# An antibody Fv against small ubiquitin-related modifier

The starting design is an antibody Fv whose heavy chain (HC) and light chain (LC) sit against a loop and neighbouring strands and helix of small ubiquitin-related modifier from Lophotrochozoa.

Target: MTDKETKDVKPNTDHVNLRVSNQDGSSVTFKIKKHASLKKLMNAYCAREGIDMNAVKFRFDGVPLNPEDTAADLNMEDDDTIDVFQNQTGGGLVEAC

Starting design: VH: QVQLKQSGAELMKPGASVKISCKATGYTNKFSATEWVKQRPGHGLEWIGEIWHRTGEINYNEKFKGKATLTADTSSNTAYMQLSSLTSEDSAVYYCARTKPPKLSGRLIVFWAFWGQGTSVTVSS VL: DIQLTQSPASLSASVGETVTITCRASGNIGNNLAWYQQKQGKSPQLLVYNANNLADGVPSRFSGSGSGTQYSLKINSLQPEDFGNYYCQHSGEFTATFGGGTKLELK

A model of the two together, with the target as the first chain:
């Protein structure tokens, strides 16, 4: 009857909600596990937007991201924003598009 | 106790190339960049470019494209800048700098908290 | 590209005075502005980041302010160790730019 120790279970913080915003100001929100690679998020965003992953760069707080990075690696928190940029055009940057 | 140690002073002839190193000790953050800065005597600071260690992305000040080449060796935690086709205008002190890593407080300090001691390059006539 | 115009280029002041150095950007930089101090013969040291945040270990007599295109560094009650050069700096996503500098000399 008495039941519980009053000790609460740890908060459920295995996941984080991240916004992905482009330079037009539009954004899409993804919920991911903090220790999962960002590859799925990047692929899902690019598929949703109809863009080639090789045509864009992803950044968090000015830091370039690799698909193998995780939200935990960069200490991302709920409602943080990942920024998406088009690769540079002109000026000798070719295959980057 | 982060330290950036740069290679020593260089006396160079016109037309030569020089490579400056910047070794980080006590610094383990893979999500930072090494920034390079030029300062001629009696002049201000001039940004040359940056190299991001995790991704290998390099961004140059347009003025220094063709003059400076940035590389890094992640196994030794060392960044390099090569200056080619040296002229007297390349005589300067060159600094490396790095951003503070992402933090316990959860915010990246995007500006350059750690600086090397400088490397003087003198190009003789 | 963003250009930064720093003024004054030089400034003479006495210990105990309050001085203000300004930095104007050619376009809105969204508080992505830092201030550095460089004493003669030494490397630059970060004073202020994101326009108004003091870096670790910087005395509270330093303060940064501003927004949009206009930014200032204020030094209250100057100390002997405050004389030297000051630079503002903006970091864009792919570029960085310094102001021309302000030399602060003992009167």
């Amino acid at each position: 009857m008495t039941d519980k120790e009053t000790k609460d279970v740890k908060p459920n913080t295995d996941h984080v909600n991240l916004r992905v915003s482009n330079q037009d100001g539009s954004s899409v929100t993804f919920k991911i596990k903090k220790h999962a690679s960002l590859k799925k998020l990047m692929n899902a965003y690019c598929a949703r937007e109809g863009i080639d992953m090789n045509a864009v760069k992803f950044r968090f707080d000015g830091v370039p991201l690799n698909p193998e990075d995780t939200a935990a690696d960069l200490n991302m928190e709920d409602d943080d924003t990942i920024d998406v940029f088009q690769n540079q055009t002109g000026g000798g940057l070719v295959e980057a598009c | 106790q982060v330290q950036l140690k740069q290679s020593g002073a260089e006396l160079m002839k016109p037309g030569a190339s020089v490579k400056i190193s910047c070794k980080a000790t006590g610094y383990t953050n893979k999500f930072s960049a090494t920034e390079w800065v030029k300062q001629r005597p009696g002049h201000g600071l001039e940004w040359i470019g940056e190299i991001w260690h995790r991704t290998g992305e390099i961004n140059y000040n347009e003025k220094f494209k063709g003059k400076a080449t940035l590389t890094a060796d992640t196994s030794s935690n060392t960044a390099y800048m090569q200056l080619s086709s040296l002229t007297s205008e390349d005589s300067a002190v060159y600094y490396c700098a790095r951003t503070k890593p992402p933090k316990l407080s959860g915010r990246l300090i995007v500006f350059w908290a750690f600086w090397g001691q400088g490397t003087s390059v003198t190009v003789s006539s | 590209d963003i250009q930064l115009t720093q003024s004054p280029a030089s400034l003479s002041a006495s210990v105990g005075e309050t001085v203000t150095i300004t930095c104007r950007a050619s376009g809105n930089i969204g508080n992505n502005l830092a201030w550095y101090q460089q004493k003669q013969g030494k490397s630059p040291q970060l004073l202020v980041y994101n326009a108004n945040n003091l870096a670790d270990g910087v005395p509270s007599r330093f303060s940064g302010s501003g927004s949009g295109t206009q930014y200032s560094l204020k030094i209250n009650s100057l100390q002997p160790e405050d004389f030297g050069n000051y630079y503002c700096q903006h970091s864009g996503e792919f570029t960085a730019t310094f102001g021309g500098g302000t030399k602060l000399e003992l009167k």

Numbering is sequential along each chain. HC Phe31, Trp52, Thr55 and Leu108 surround target Val63 and Pro64, HC Arg54 and Glu57 form salt bridges, and LC Glu93 and Phe94 meet target Arg59 and Phe85. All structures and binding effects are model predictions, untested by experiment.

## HC Phe31 to Leu, Arg54 to Ser, Lys103 to Asp, Leu108 to Ile

Problem: HC Phe31 and Leu108 share target Val63, HC Arg54 pairs with target Asp69, and HC Lys103 has no steady partner. What does changing all four do?

Solution: Predicted binding is reduced. The mutant cannot be placed reliably, and no single mutation can be blamed.

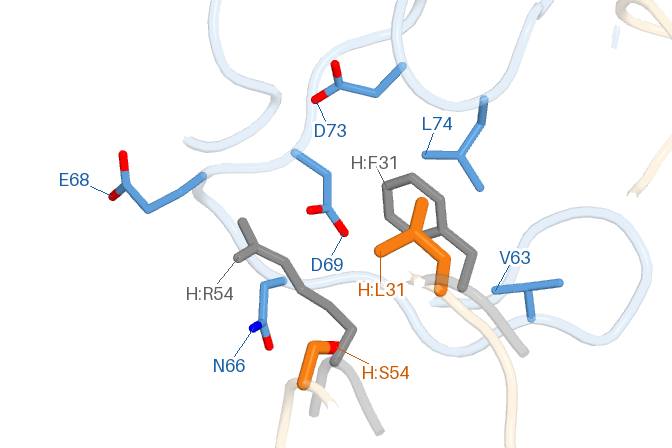
HC Phe31 to Leu and Arg54 to Ser (old gray, new orange), overlaid on the earlier pose near target Val63, Asp69 and Leu74 (blue). Each close-up shows one of several predicted models, with close polar atoms joined by dashes; the text goes by what most predictions agree on, which may be fewer bonds.

## HC Glu57 to Arg, Asn59 to Asp, Leu108 to Met; LC Phe94 to Leu

Problem: HC Glu57, LC Phe94 and, faintly, HC Asn59 contact target Arg59, while HC Leu108 meets target Asp61 and Val63. How do their replacements fare?

Solution: The mutant scores below the current lead, with an uncertain pose. Target Lys57 and Arg59 may repel the new arginine.

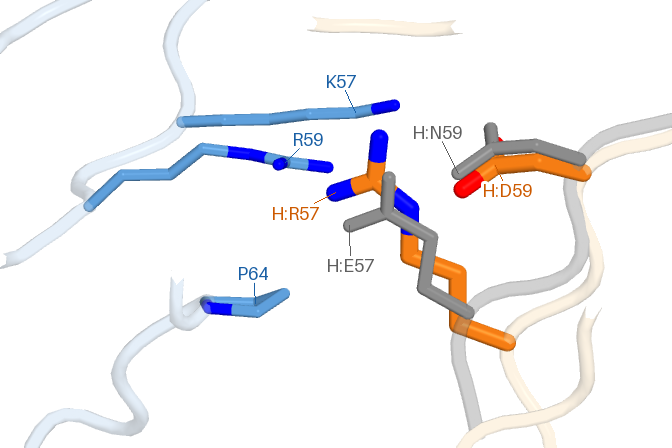
HC Glu57 to Arg and Asn59 to Asp, overlaid near target Lys57 and Arg59.

## HC Arg54 to Lys

Problem: This arginine forms a salt bridge with target Asp69. What happens with lysine?

Solution: The mutant is predicted to bind worse and lacks a dependable pose. Positive charge alone appears insufficient.

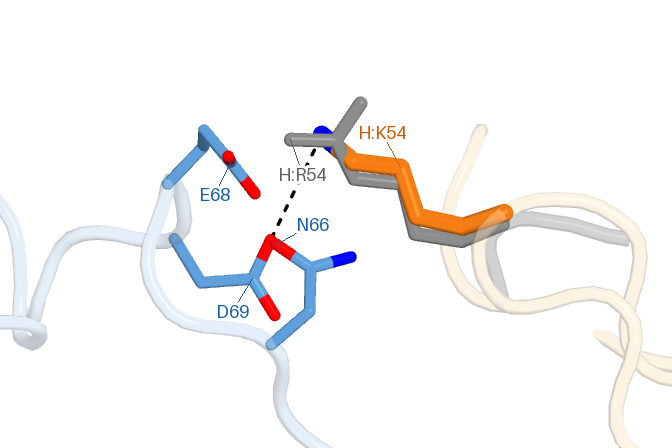
HC Arg54 to Lys beside target Asn66 and Asp69.

## HC Glu57 to Ala

Problem: This glutamate bridges target Lys57 and Arg59 and touches Pro64. What does alanine do?

Solution: It is predicted to weaken binding. Placement is uncertain, but the basic pair presumably loses its acidic partner.

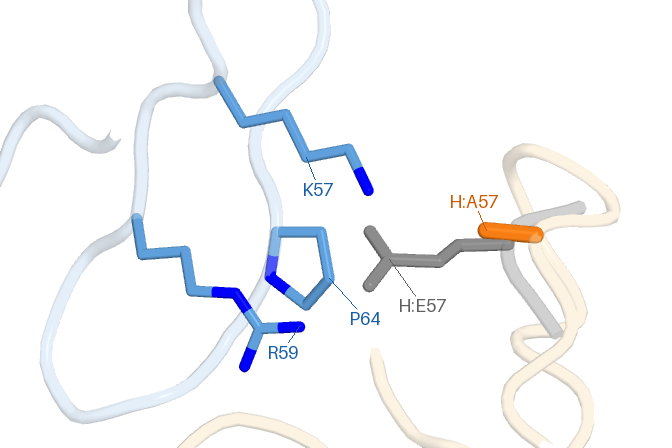
HC Glu57 to Ala, overlaid near target Lys57 and Arg59.

## HC Phe31 to Glu, Trp52 to Leu, Gly106 to Leu; LC Glu93 to Phe

Problem: Both HC aromatics cover target Val63, HC Gly106 grazes target Asn75, and LC Glu93 meets target Arg59 and Phe85. What follows from replacing them?

Solution: Predicted binding falls, and no clear pose emerges. Losing aromatic cover over a nonpolar patch may contribute.

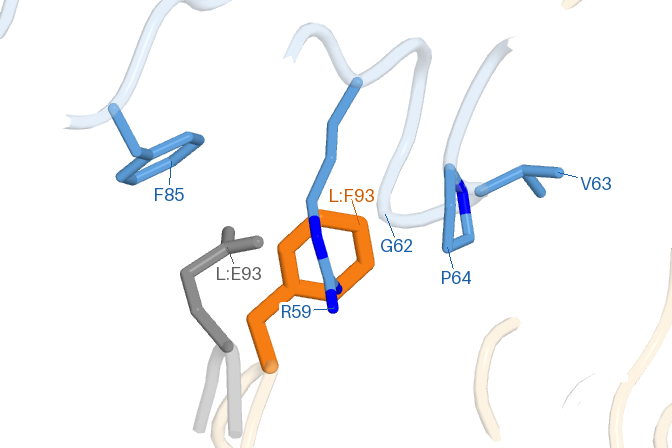
LC Glu93 to Phe, overlaid near target Arg59 and Phe85.

## HC Arg54 to Thr

Problem: How does threonine compare with the arginine that reaches target Asp69?

Solution: It scores below the current lead. Without a trustworthy pose, the cause stays open.

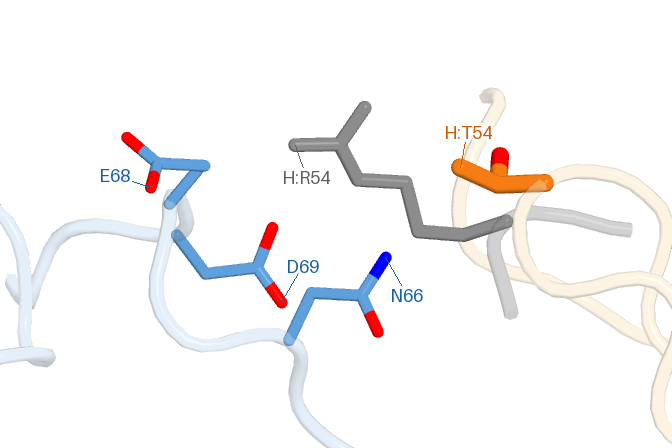
HC Arg54 to Thr, overlaid near target Asn66 and Asp69.

## HC Pro101 to Gln, Gly106 to Arg, Val110 to Ile; LC Glu93 to Pro

Problem: HC Pro101 has no steady contact, while HC Gly106 and Val110 brush target Asn75 and Asp61, respectively. LC Glu93 makes a backbone hydrogen bond to target Arg59 and rests on Phe85. What do these mutations do?

Solution: Predicted binding is improved, and all four enter the current lead. LC Pro93 keeps both contacts, so the acid seems dispensable. HC Arg107 gains a salt bridge to target Asp83, HC Arg106 grazes target Asp61, and HC Phe31 leaves target Asp73. The bridge may help, but no mutation can be credited alone.

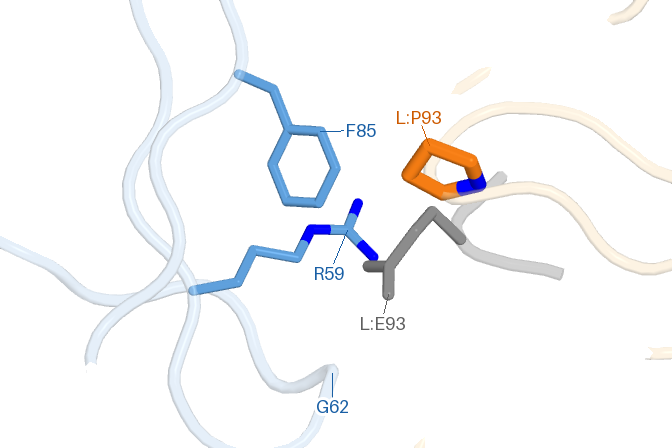
LC Glu93 to Pro beside target Arg59 and Phe85.

## HC Trp52 to His

Problem: This tryptophan lies against target Val63 and Pro64. How does histidine fare?

Solution: The mutant is predicted to bind worse. The pose shifts, histidine keeps only Pro64, and the bridge to target Asp83 disappears. A smaller, more polar ring probably covers this patch less well.

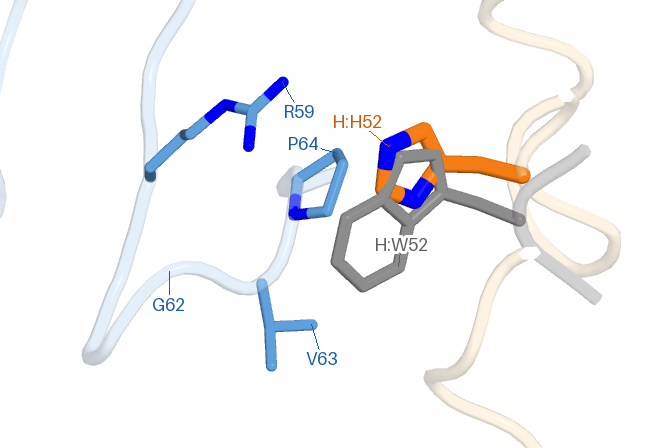
HC Trp52 to His beside target Val63 and Pro64.

## HC Arg54 to Asp

Problem: The arginine now pairs with target Asp69 and Asp73. What does reversing its charge do?

Solution: Predicted binding is about unchanged, and the current lead stays. Aspartate hydrogen-bonds to target Asn66, perhaps offsetting its closeness to the like-charged Asp69 and the loss of the bridge to target Asp83.

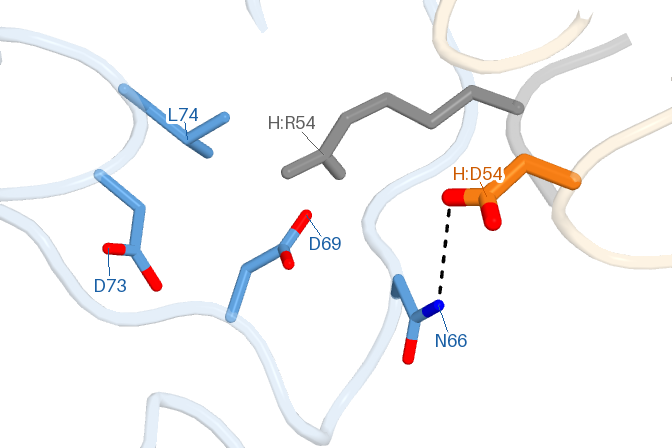
HC Arg54 to Asp beside target Asn66, Asp69 and Asp73.

## HC Phe31 to Met, Asn59 to Leu, Leu108 to Ser; LC Phe94 to Ile

Problem: HC Phe31 covers target Val63 and Leu74, and LC Phe94 meets target Lys57, Arg59 and Phe85. HC Asn59 and Leu108 skim target Arg59 and Asp61, respectively. What if all four change?

Solution: Predicted binding drops sharply, leaving no reliable pose. Removing two packed rings is a plausible cause.

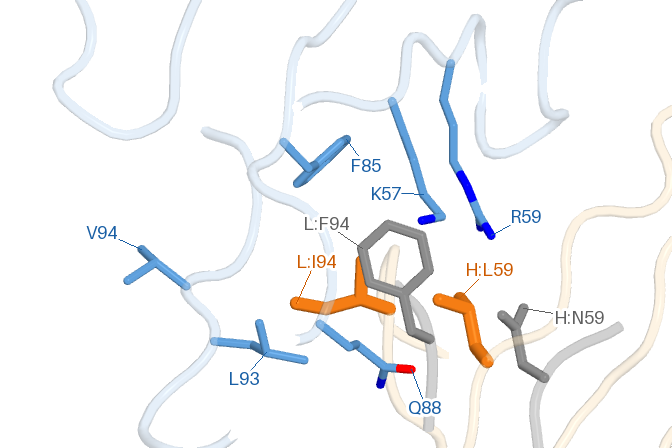
LC Phe94 to Ile and HC Asn59 to Leu beside target Lys57, Arg59 and Phe85.

## HC Phe111 to Ile

Problem: This phenylalanine in the third HC loop has no steady target contact. What does isoleucine do?

Solution: The mutant is predicted to bind far better and becomes the current lead. Isoleucine makes no steady contact either, but the pose shifts. HC Phe31 regains target Asp73, HC Gln101 meets target Val63, and HC Lys103 pairs with target Glu77, while the bridge to target Asp83 goes. The effect seems indirect, perhaps through loop reshaping.

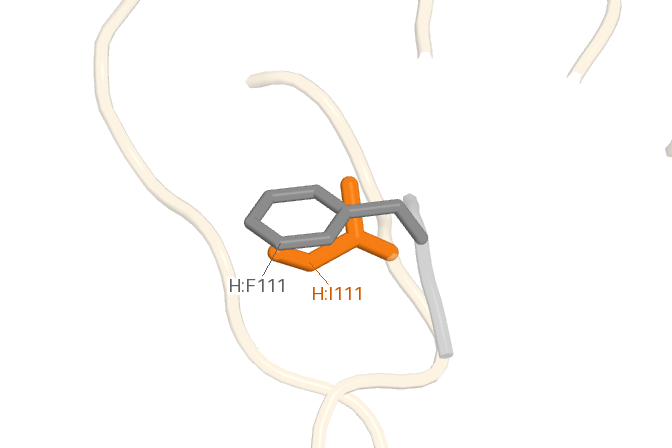
HC Phe111 to Ile, with the old binder overlaid on the new pose and no target residue close enough to draw.

## HC Arg54 to Tyr

Problem: The arginine now bridges to target Asp69 and has a backbone hydrogen bond with Asn66. How does tyrosine compare?

Solution: Predicted binding is reduced. Tyrosine touches both residues but trades the salt bridge for a hydrogen bond. Contacts lost elsewhere, with target Leu65, Asp73 and Glu77, may explain the decline.

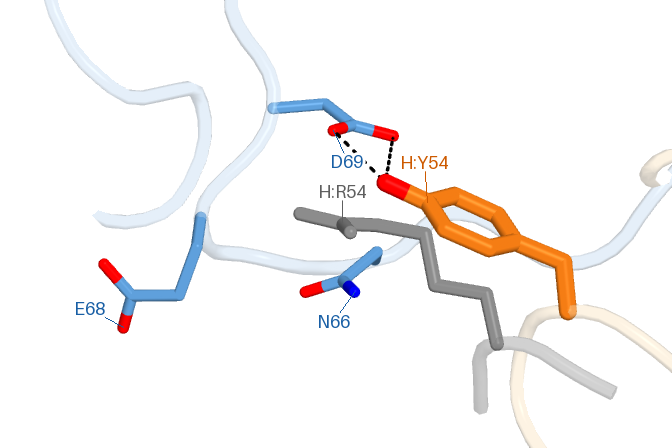
HC Arg54 to Tyr beside target Asn66 and Asp69.

## HC Arg54 to Ala, Gln101 to Asn, Arg106 to Lys, Ile110 to Phe

Problem: The two arginines pair with target acids, while HC Gln101 and Ile110 press against target Val63. How does this combination fare?

Solution: It scores far below the current lead. Its placement is uncertain, so contacts cannot identify the cause.

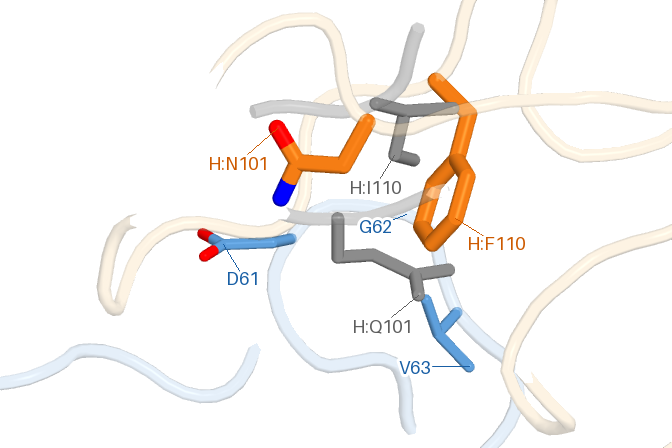
HC Ile110 to Phe and Gln101 to Asn beside target Gly62 and Val63.

## HC Trp52 to Met

Problem: What happens when methionine replaces the tryptophan on target Val63 and Pro64?

Solution: The mutation is predicted to weaken binding greatly, and no convincing pose remains. Together with histidine, this suggests that the patch favors a broad, flat ring.

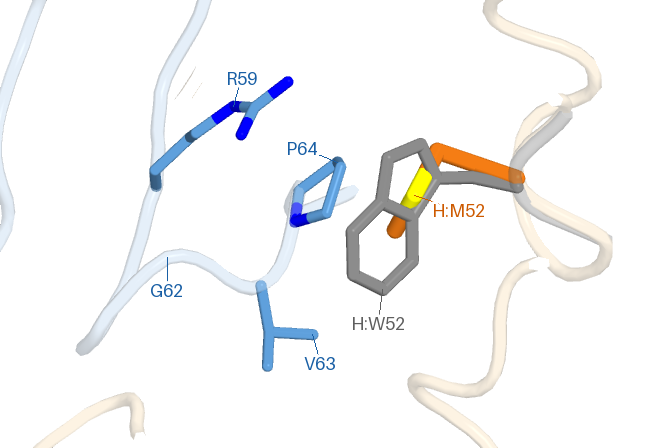
HC Trp52 to Met, overlaid near target Val63 and Pro64.

## HC Arg106 to Lys

Problem: This arginine forms salt bridges with target Glu77 and Asp80. What does lysine do on its own?

Solution: It is predicted to strengthen binding and joins the current lead. Lysine suits this acidic area but keeps only the Glu77 bridge, so the contacts do not explain the gain.

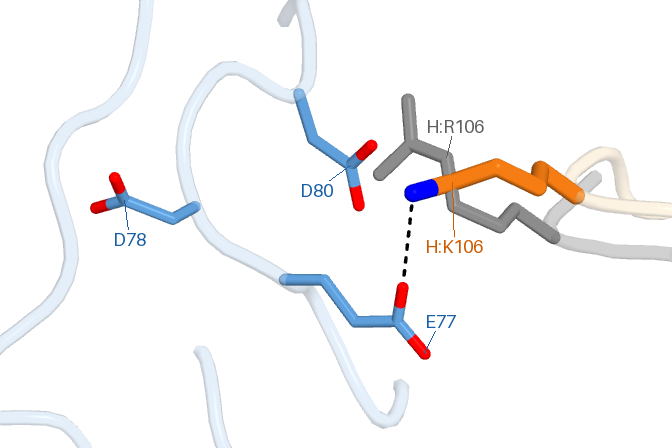
HC Arg106 to Lys beside target Glu77 and Asp80.

## HC Phe31 to Leu

Problem: This ring spans target Val63, Asp69, Asp73 and Leu74. How does leucine compare?

Solution: The mutant is predicted to bind worse. Despite packing gained elsewhere, leucine reaches only Leu74 and is probably too small for this surface.

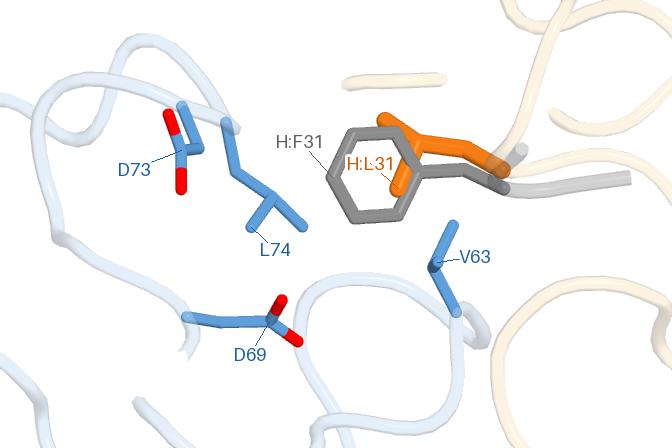
HC Phe31 to Leu beside target Val63, Asp73 and Leu74.

## HC Arg54 to Val, Leu108 to Phe; LC Pro93 to Ile, Phe94 to Ala

Problem: HC Arg54 meets target Asn66 and Asp69, HC Leu108 meets target Phe60 and Asp61, and both LC residues contact target Arg59 and Phe85. What does replacing them do?

Solution: Predicted binding is greatly reduced, with no settled pose. Disturbing several contact areas together may be responsible.

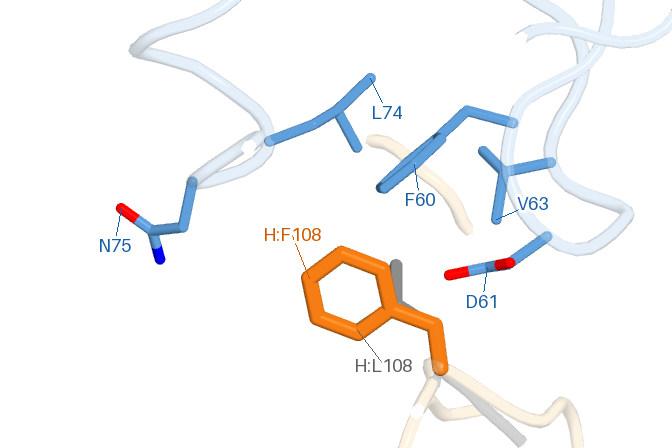
HC Leu108 to Phe, overlaid near target Phe60 and Asp61.

## What the predictions favor

The best design scores far above the start. It carries HC Pro101 to Gln, Gly106 to Lys, Val110 to Ile and Phe111 to Ile, plus LC Glu93 to Pro.

Final design: VH: QVQLKQSGAELMKPGASVKISCKATGYTNKFSATEWVKQRPGHGLEWIGEIWHRTGEINYNEKFKGKATLTADTSSNTAYMQLSSLTSEDSAVYYCARTKQPKLSKRLIIIWAFWGQGTSVTVSS VL: DIQLTQSPASLSASVGETVTITCRASGNIGNNLAWYQQKQGKSPQLLVYNANNLADGVPSRFSGSGSGTQYSLKINSLQPEDFGNYYCQHSGPFTATFGGGTKLELK

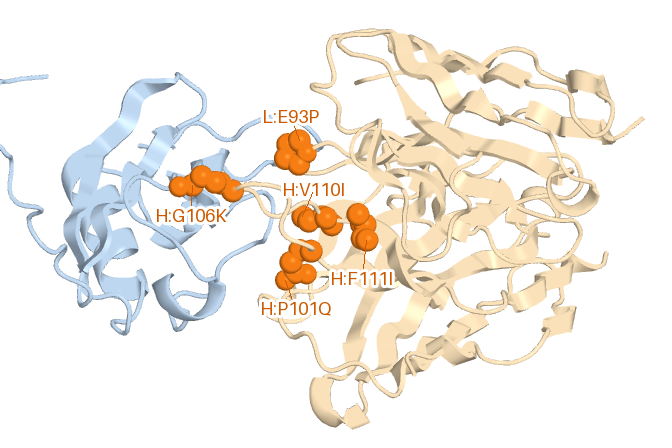
The final complex, with the target pale blue, the binder pale orange and changed side chains as orange spheres.

The predictions favor large aromatics at HC 31 and 52, over target Val63, Pro64 and Leu74. They favor an acid at HC 57 facing target Lys57 and Arg59, and lysine at HC 106, which joins HC Lys103 at target Glu77. Away from direct contact, isoleucine is strongly preferred to phenylalanine at HC 111.

HC Leu108 and Ile110 provide nonpolar packing along target Phe60 to Val63, and LC Pro93 and Phe94 cover target Arg59 and Phe85, although none is tested alone. At HC 54, arginine suits target Asp69 and scores above lysine, threonine and tyrosine, yet aspartate roughly matches it in one background.

The predictions argue against shrinking the aromatics at HC 31 and 52, removing the acid at HC 57, or replacing several established contacts at once.